An arginine sits among greasy side chains on a strand surface

On this target, one arginine shares a strand surface with leucines, isoleucines and a valine, so a binder has to offer it a partner while also covering the nonpolar area around it. The target is the ChsH2 C-terminal OB-fold domain-containing protein from Candidatus Schekmanbacteria, and the binder is a 90-residue helical miniprotein. The structures and the rankings below are all computed predictions, not laboratory results.

Target sequence: MEKKIKVLKCVRCDKHYLPPVNTCSNCEEIFREFSEEEVEGTGKIYSFTVVRVPSKHYKDLAPYLLAIIELEKGLRLIGRVICDDFSKVQIDQPVRLVSSKDRMHSFALIK
Starting binder sequence: MEELKKEAAKFFEKYFKKFGEEAREKFAEYYPEAAELVSKFEFSHEEVLEMLASTSSPDAVALAAAMFMVLIEKDPEKAREALKKFLKNQ

Predicted starting complex, target first:
């Protein structure tokens, strides 16, 4: 099941943002009008690191892989990548969103 | 430089309070990881602040904040400009 991520688009310059955003950072003057869109929860690993000592909220997950994921529209977010073997995770490896619970987007690898 | 780091830290406290003491504690611990990421991959100052603001995870907030502190050391002028613009967007 493909999951999507809610995003905002500045209606003046068309730049996309992950919420929250109140003012477009790309417009020269203050501008605050956005349309709601969704992007596919698919992307690729831009960079990653291993969390070995997590916050208490995630204590049962450690060690886990925290990655910067590049989505559609040039968006980047920080999320978890679920995998059994961290040594096989690679930059540019495709991923898909599988969960957004527990205050974290979690992705699975796509072969 | 030191004043900019203090200003950034005051700003990050807004997000640390939102996510609890956990993010503050992890911020210091993530500095080695943040330094490695910033050294190996390209990040603009603006996109790191955008990632920090858009995450719901205490670990992710702490990592993004640590990454921005590393970026301050790499280019304090770009960091100052990015932080100023980011505060304006609040």
């Amino acid at each position: 099941m493909e999951k999507k991520i809610k995003v905002l688009k500045c209606v003046r310059c068309d730049k996309h943002y992950l919420p929250p955003v109140n003012t477009c950072s790309n417009c020269e003057e203050i501008f605050r009008e956005f349309s709601e869109e969704e992007v596919e929860g698919t992307g690729k690993i831009y960079s990653f690191t291993v969390v070995r000592v997590p916050s208490k909220h995630y204590k049962d997950l450690a060690p886990y892989l925290l990655a910067i994921i590049e989505l559609e529209k040039g968006l980047r977010l920080i999320g978890r990548v679920i995998c059994d073997d961290f040594s096989k995770v690679q930059i540019d490896q495709p991923v898909r969103l599988v969960s957004s619970k527990d205050r974290m987007h979690s992705f699975a690898l796509i072969k | 430089m030191e004043e900019l780091k203090k200003e950034a830290a005051k700003f990050f406290e807004k997000y640390f309070k939102k996510f609890g003491e956990e993010a503050r504690e992890k911020f210091a611990e993530y500095y080695p990881e943040a330094a490695e990421l910033v050294s190996k991959f390209e990040f603009s100052h603006e996109e790191v602040l955008e990632m920090l603001a858009s995450t719901s995870s205490p670990d992710a907030v702490a990592l993004a904040a640590a990454m921005f502190m590393v970026l301050i050391e790499k280019d304090p002028e770009k960091a100052r400009e990015a932080l100023k613009k980011f505060l304006k967007n609040q």

The arginine is target Arg76. In the starting model, binder Glu47 on the third helix forms a salt bridge with it, and Met51, one turn further on, covers Ile68, Leu77 and Ile78. The second helix runs along target Thr49, Val51 and the loop at Val53 to Lys56. Asp59, at the start of the fourth helix, hydrogen-bonds to the backbone of target Ser55 and to Tyr64. Nearby, binder Ser56 and Ser57 meet target Arg103.

The first step combines S57A, L63V and N89G. It scores below the starting design, which remains the current lead. Ala57 still touches target Tyr58 and Met104 and keeps its backbone hydrogen bond with Arg103, as a bond between backbones can. Val63 now only grazes Leu66, and Gly89 has little hold on Thr23. Shorter side chains probably give up contact here, but the three substitutions are not separated.

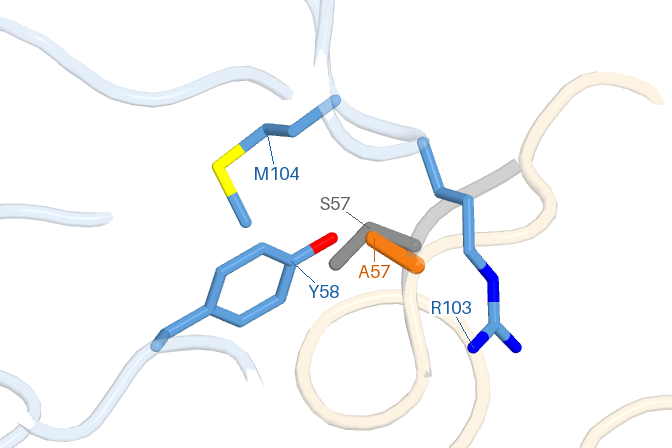
S57A on the binder, old side chain gray and new one orange, with target Tyr58, Arg103 and Met104 in blue. Each close-up shows one of several predicted models, with close polar atoms joined by dashes; the text follows the consensus of the predictions, so the two can differ.

Next come F19L, E29K and E47D, again together. The trio scores far below the current lead, and the model settles on no reliable placement for the binder, so there are no new contacts to read. In the lead, Phe19 and Glu29 lie only at the margins, near target Arg103 and Val53, while Glu47 holds Arg76. Aspartate keeps the charge but is one carbon shorter, which may weaken that salt bridge.

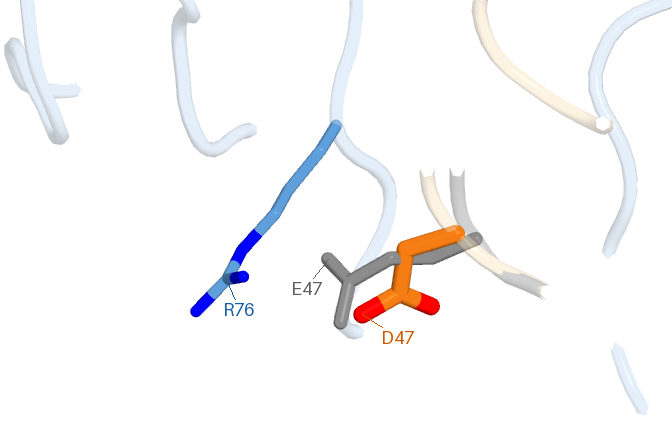
E47D laid onto the earlier design's pose, with target Arg76.

D59Q is tried alone, and it scores far below the current lead. Asp59 loses its hydrogen bonds to the Ser55 backbone and to Tyr64, and Gln59 rests against target Met104 instead. Contacts from Glu22, Lys26 and Phe41 go too, although Tyr30 picks up a hydrogen bond to Tyr64. Glutamine is both neutral and longer than aspartate, and either difference could be to blame.

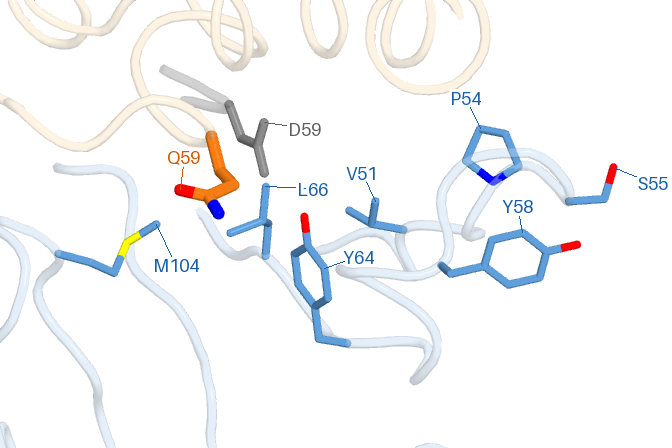
D59Q, with target Val51, Pro54, Ser55, Tyr58, Tyr64, Leu66 and Met104.

K18Q and L63N follow as a pair. The result is again far below the current lead, with no dependable pose. Lys18, on the first helix, has no steady contact with the target, whereas Leu63 on the fourth helix lies against target Leu66. A polar asparagine is a poor match for that leucine, so L63N is the likelier cause, though the pair is never split.

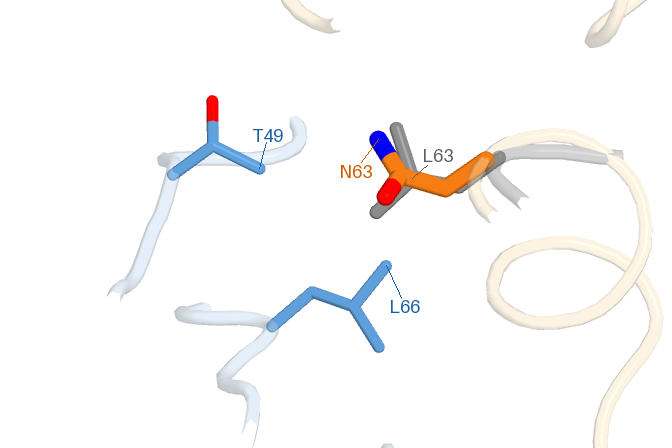
L63N, with target Thr49 and Leu66.

At E33M, made together with R80K, the design scores above the current lead and replaces it, so Met33 and Lys80 are carried forward. Residue 33, on the second helix, touches target Thr49 both before and after, and Glu29 gains contact with Val53. An uncharged, flexible side chain probably suits Thr49 better than glutamate does. Residue 80 has no steady target contact in either form, which makes it the less likely source of the gain.

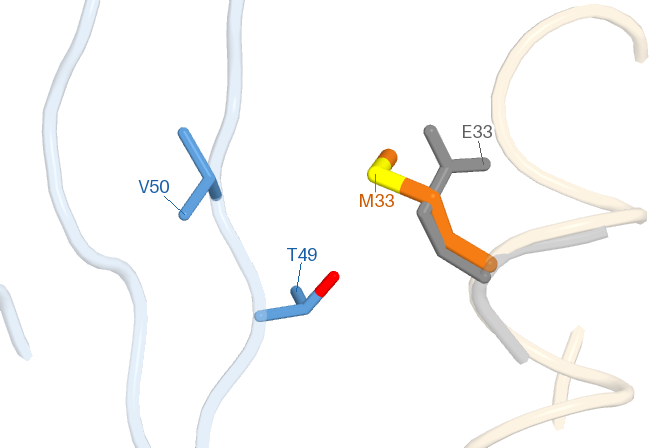
E33M, with target Thr49 and Val50.

S54H and D59E are now added to that lead, and the design scores below it. His54 makes more contacts than Ser54 did, reaching target Leu18, Pro19 and Arg103 and hydrogen-bonding to the Pro19 backbone and His105. Glu59 keeps its hydrogen bonds to the Ser55 backbone and Tyr64, but loses contact with Pro54 and Tyr58 and the bond to the Ser55 side chain. The longer acid may fit this loop less well; the added histidine contacts do not make up the difference.

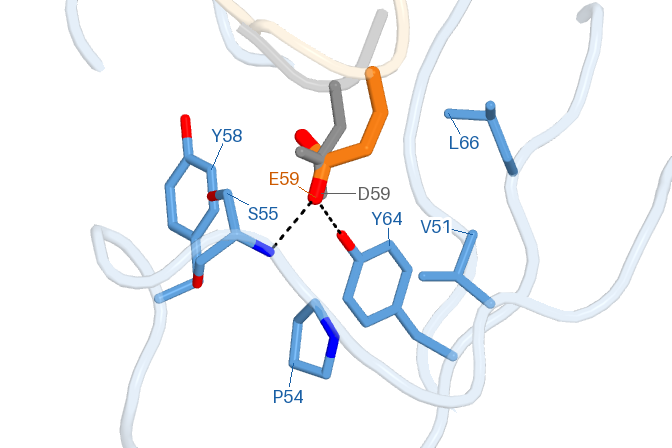
D59E, with target Val51, Pro54, Ser55, Tyr58, Tyr64 and Leu66.

The next substitution, F41K, stands alone. It scores above the current lead, and Lys41 is kept. This loop residue touches target Tyr46, Ser47 and Ile91 as phenylalanine and still does as lysine. Leu37 also gains contact with Ser47 and Phe48, and Glu50 hydrogen-bonds to Ser25. Lysine can perhaps lay its carbon chain on the target while its charge stays in water, but the direct contacts alone do not explain the gain.

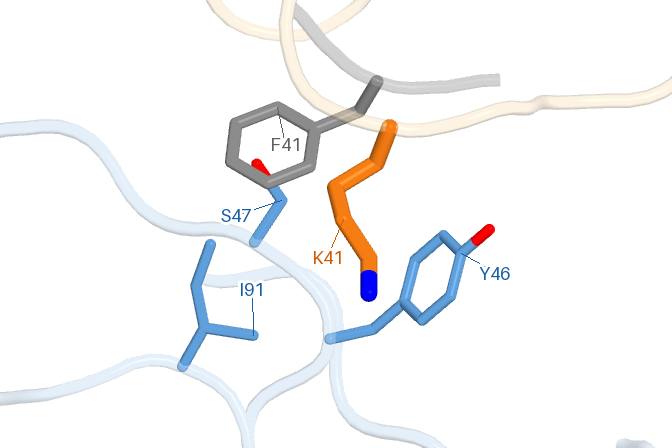
F41K, with target Tyr46, Ser47 and Ile91.

Y30Q, E47N and D59N are introduced together, and the design falls far below the current lead without a trustworthy pose. All three positions make polar contacts in the lead: Tyr30 with the Val53 backbone, Glu47 with Arg76, and Asp59 with Ser55 and Tyr64. Asparagine is neutral, so it cannot form the salt bridge to Arg76. Which loss matters most cannot be told.

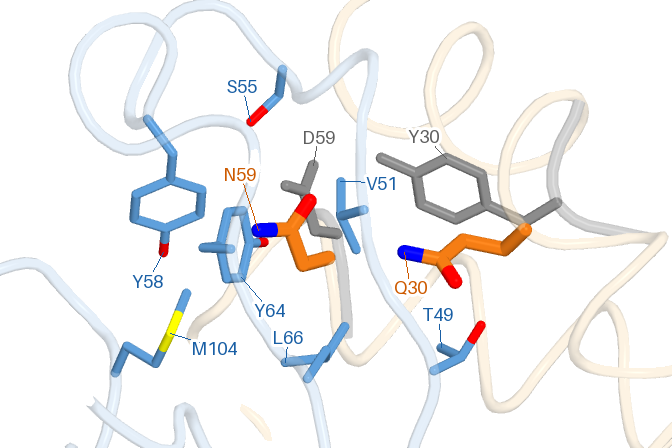
D59N and Y30Q laid onto the earlier design's pose, with target Thr49, Val51, Ser55, Tyr58, Tyr64, Leu66 and Met104.

With E22R, M33L and E47S, the design scores below the current lead. Arg22, on the second helix, only grazes target Ser55 and Lys56, where Glu22 had hydrogen-bonded to the Lys56 backbone. Leu33 keeps Thr49 but drops Val51, and Ser47 has no salt bridge to offer Arg76. An arginine beside target Lys56 sets like charge near like, a plausible handicap, though one of three changes.

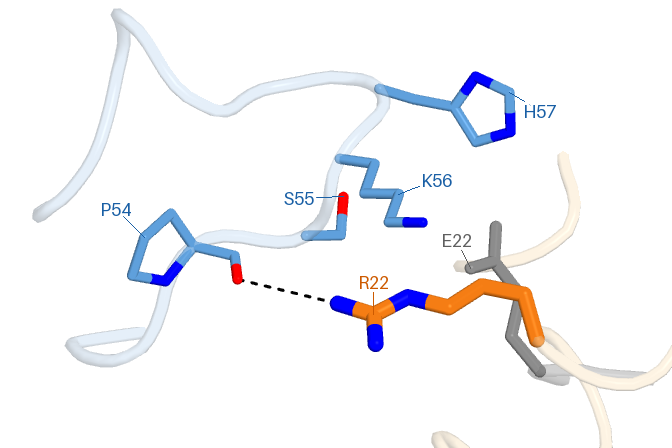
E22R, with target Pro54, Ser55, Lys56 and His57.

K6E, on the first helix, comes alone and scores level with the current lead, so it is not adopted. Neither lysine nor glutamate has a steady target contact here. Glu50's hydrogen bond to Ser25 disappears from the model, with no visible effect on the ranking. A charge reversal this far from the target probably has little to act on.

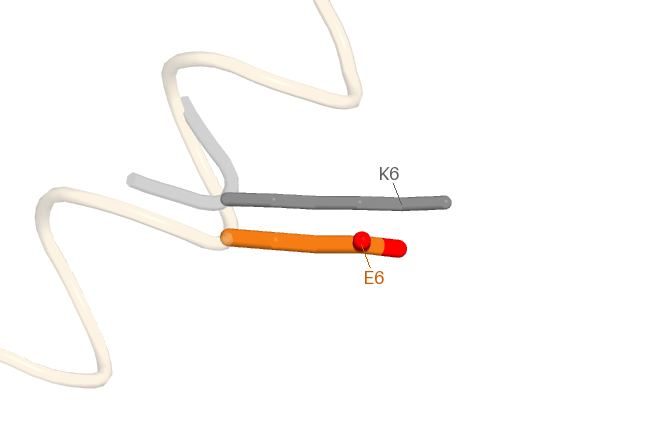
K6E, with no target residue close enough to be drawn.

F19L, D59A and L63E score far below the current lead. Ala59 makes no steady contact, so all of Asp59's hydrogen bonds are gone, and Glu22 loses its hold on Ser55 and Lys56. Glu63 still touches target Leu66, but it places a charge against a nonpolar side chain. Alanine cannot replace the hydrogen bonds of aspartate, which probably contributes; the share of each substitution stays unknown.

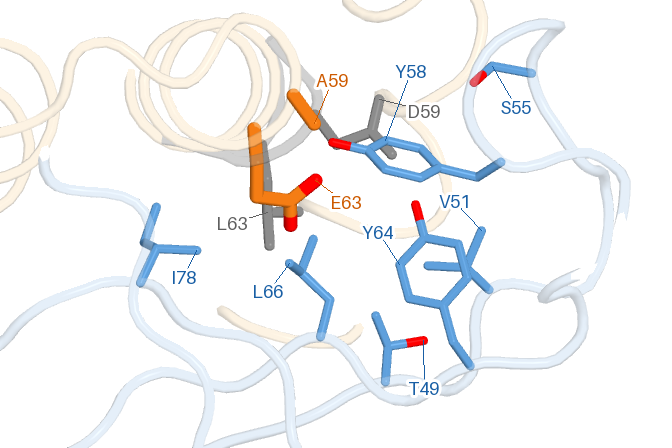
D59A and L63E, with target Thr49, Val51, Ser55, Tyr58, Tyr64, Leu66 and Ile78.

Another trio, E22R, K41Y and E50S, also lands far below the current lead. Arg22 again makes only marginal contact, now with Ser55 and Tyr58. Tyr41 keeps Tyr46 but lets go of Ser47 and Ile91. Glu50 on the third helix had a salt bridge with target Lys15 and a hydrogen bond to Ser25, and Ser50 has neither. The loss of charge beside Lys15 may count, but nothing here isolates it.

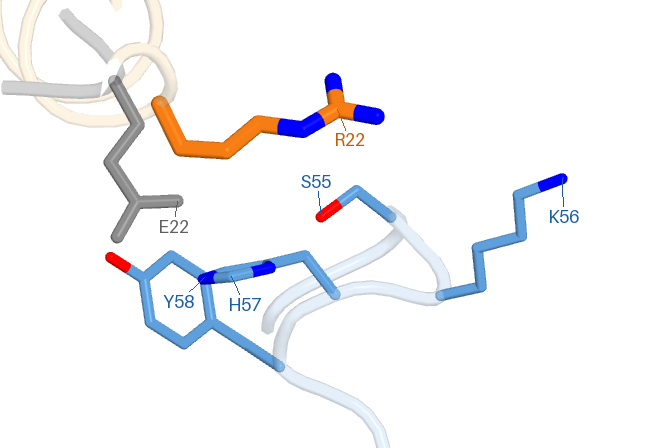
E22R, with target Ser55, Lys56, His57 and Tyr58.

K41F, M51F and A60G are tested next, and they score far below the current lead. Phe41 restores the starting residue and Phe51 touches the same four target residues as Met51, so the direct contacts at those two positions explain little. Gly60 barely reaches Ile78, which Ala60 had touched. Glycine also tends to loosen a helix, a possible cost in the fourth helix.

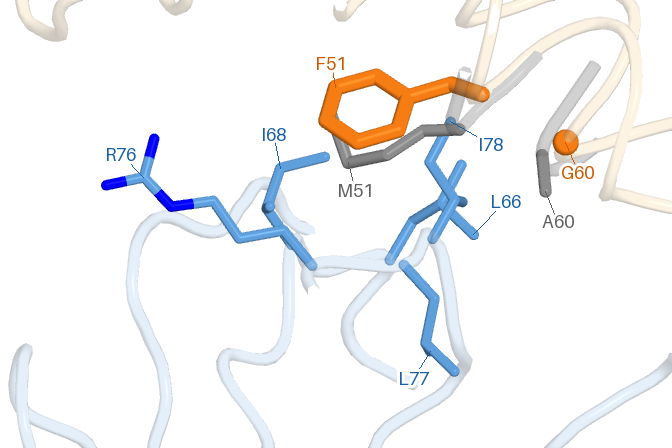
M51F and A60G, with target Leu66, Ile68, Arg76, Leu77 and Ile78.

E22R returns with E42I and S57D, and the design scores below the current lead while the binder shifts on the target. Ile42 touches Tyr46 and Arg76, and its backbone hydrogen bond moves from Tyr46 to Arg76. Asp57 gains a salt bridge with target Arg80 but loses Tyr58 and the backbone pairing with Arg103. The new charge pair evidently does not offset the other changes, and the shift prevents blaming any one residue.

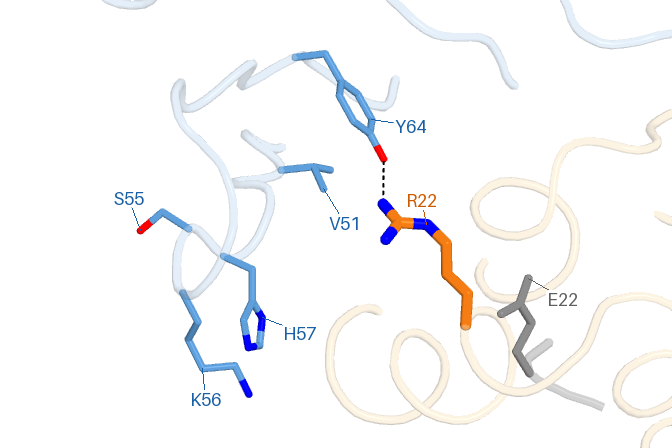
E22R, with target Val51, Ser55, Lys56, His57 and Tyr64.

E29I, L37R and D59W come together and score far below the current lead, with no reliable pose. Leu37 had lain against target Ser47, Phe48 and Thr49, and Asp59 had bonded to Ser55 and Tyr64. Tryptophan is far bulkier than aspartate and carries no charge, so it probably cannot take over that role, while L37R puts a charge where a nonpolar side chain had been.

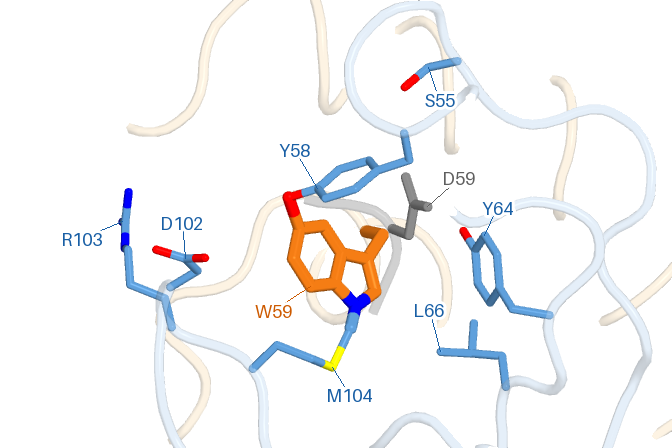
D59W, with target Ser55, Tyr58, Tyr64, Leu66, Asp102, Arg103 and Met104.

K41Y, S54V and A60V form the next set. They too score far below the current lead, and the model finds no settled placement. Ser54 had touched target Leu18 and Ala60 had touched Ile78, both with small side chains. Valine is bulkier at each position and may crowd the interface, but without a dependable pose this stays a guess.

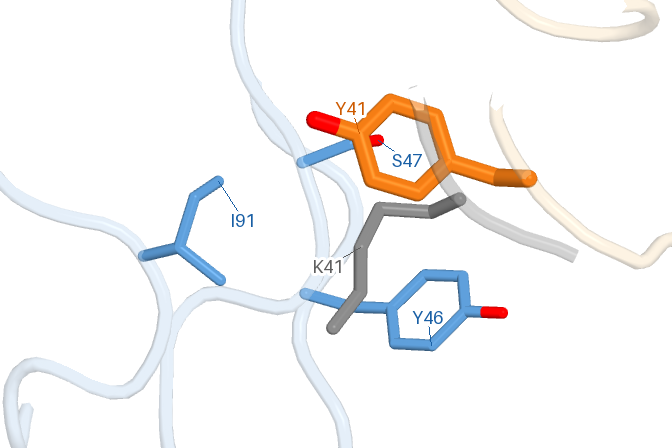
K41Y, with target Tyr46, Ser47 and Ile91.

E42V and A60M score below the current lead. Val42 keeps its backbone hydrogen bond to Tyr46 and adds one to Arg76. Met60 reaches further than Ala60, touching Leu66, Ile78, Gly79 and Met104. Yet Ser57 loses its backbone pairing with Arg103, and Pro58 loses Tyr58. The larger methionine may disturb its neighbours, so more contact at one residue does not mean a better interface.

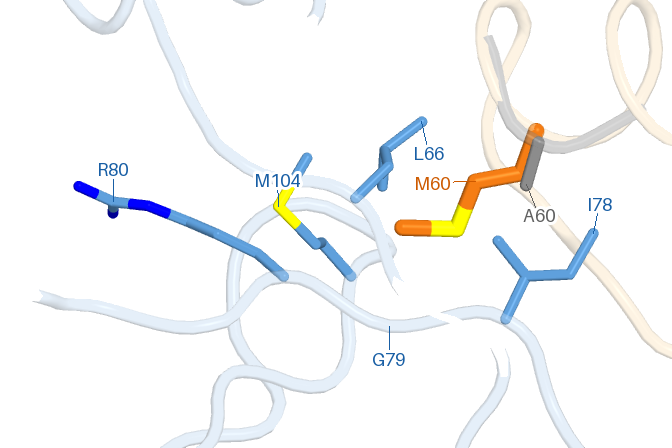
A60M, with target Leu66, Ile78, Gly79, Arg80 and Met104.

F19H, S56D and V61I are then combined. This design scores above the current lead and replaces it, carrying all three substitutions. Asp56 touches target Arg103, as Ser56 did, and adds a backbone hydrogen bond to it. A negative charge near that arginine is probably favorable. His19 stays at the margin and Ile61 touches nothing steadily. Asn89 gains hydrogen bonds with Asn22, while Glu50 loses Lys15 and Ser25. The credit cannot be divided.

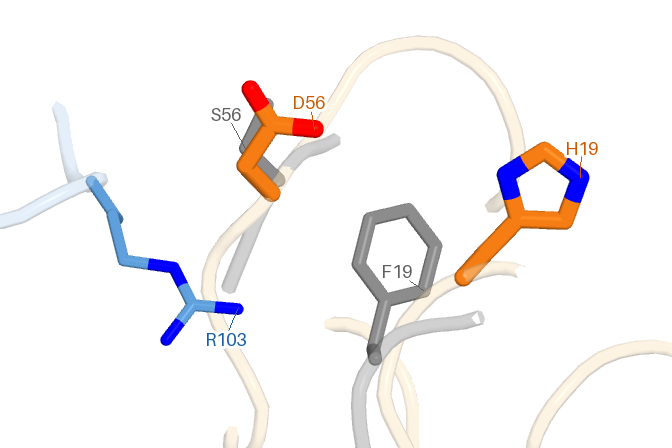
S56D and F19H, with target Arg103.

That design is the overall best of the run, and it scores far above the start. It carries F19H, E33M, F41K, S56D, V61I and R80K.

Final binder sequence: MEELKKEAAKFFEKYFKKHGEEAREKFAEYYPMAAELVSKKEFSHEEVLEMLASTDSPDAIALAAAMFMVLIEKDPEKAKEALKKFLKNQ

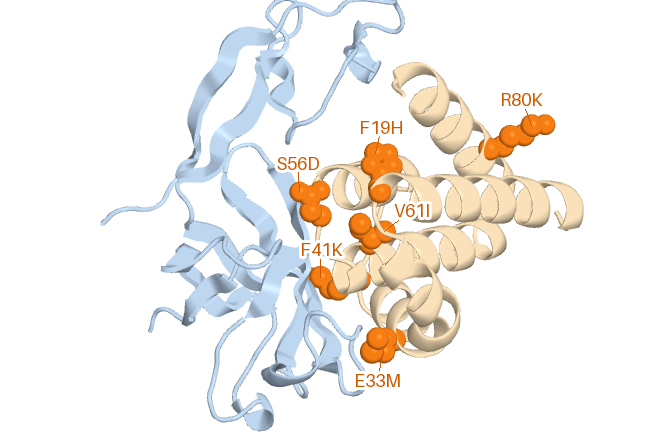
The whole final complex, target pale blue and binder pale orange, with the side chains that differ from the start as orange spheres.

What the predictions favor is a binder that meets each part of this site with its own chemistry. The clearest need is at the Ser55 and Tyr64 corner, where a short acid, Asp59, does best: glutamine alone costs a great deal, and glutamate, asparagine, alanine and tryptophan all appear in losing combinations. Arg76 appears to want the full-length acid Glu47, since aspartate, asparagine and serine each appear in sets that score lower, though never alone. Near Arg103, Asp56 looks favorable and Ser57 is worth keeping, with the same caution.

The nonpolar ground asks for fitted, uncharged side chains: Leu63 against Leu66, Leu37 along Ser47 to Thr49, Met51 over Ile68 and Ile78, and a small Ala60 beside Ile78. Met33 seems to suit Thr49. At the edge by Tyr46 and Ile91, lysine is predicted to be better than phenylalanine, the one gain tested in isolation, and tyrosine appears only in losing sets. It seems wise to avoid arginine at position 22 near Lys56, polar or charged residues facing Leu66, and bulk at position 60. Extra contacts are no safe guide by themselves, and positions far from the target, such as residue 6, offer little to gain.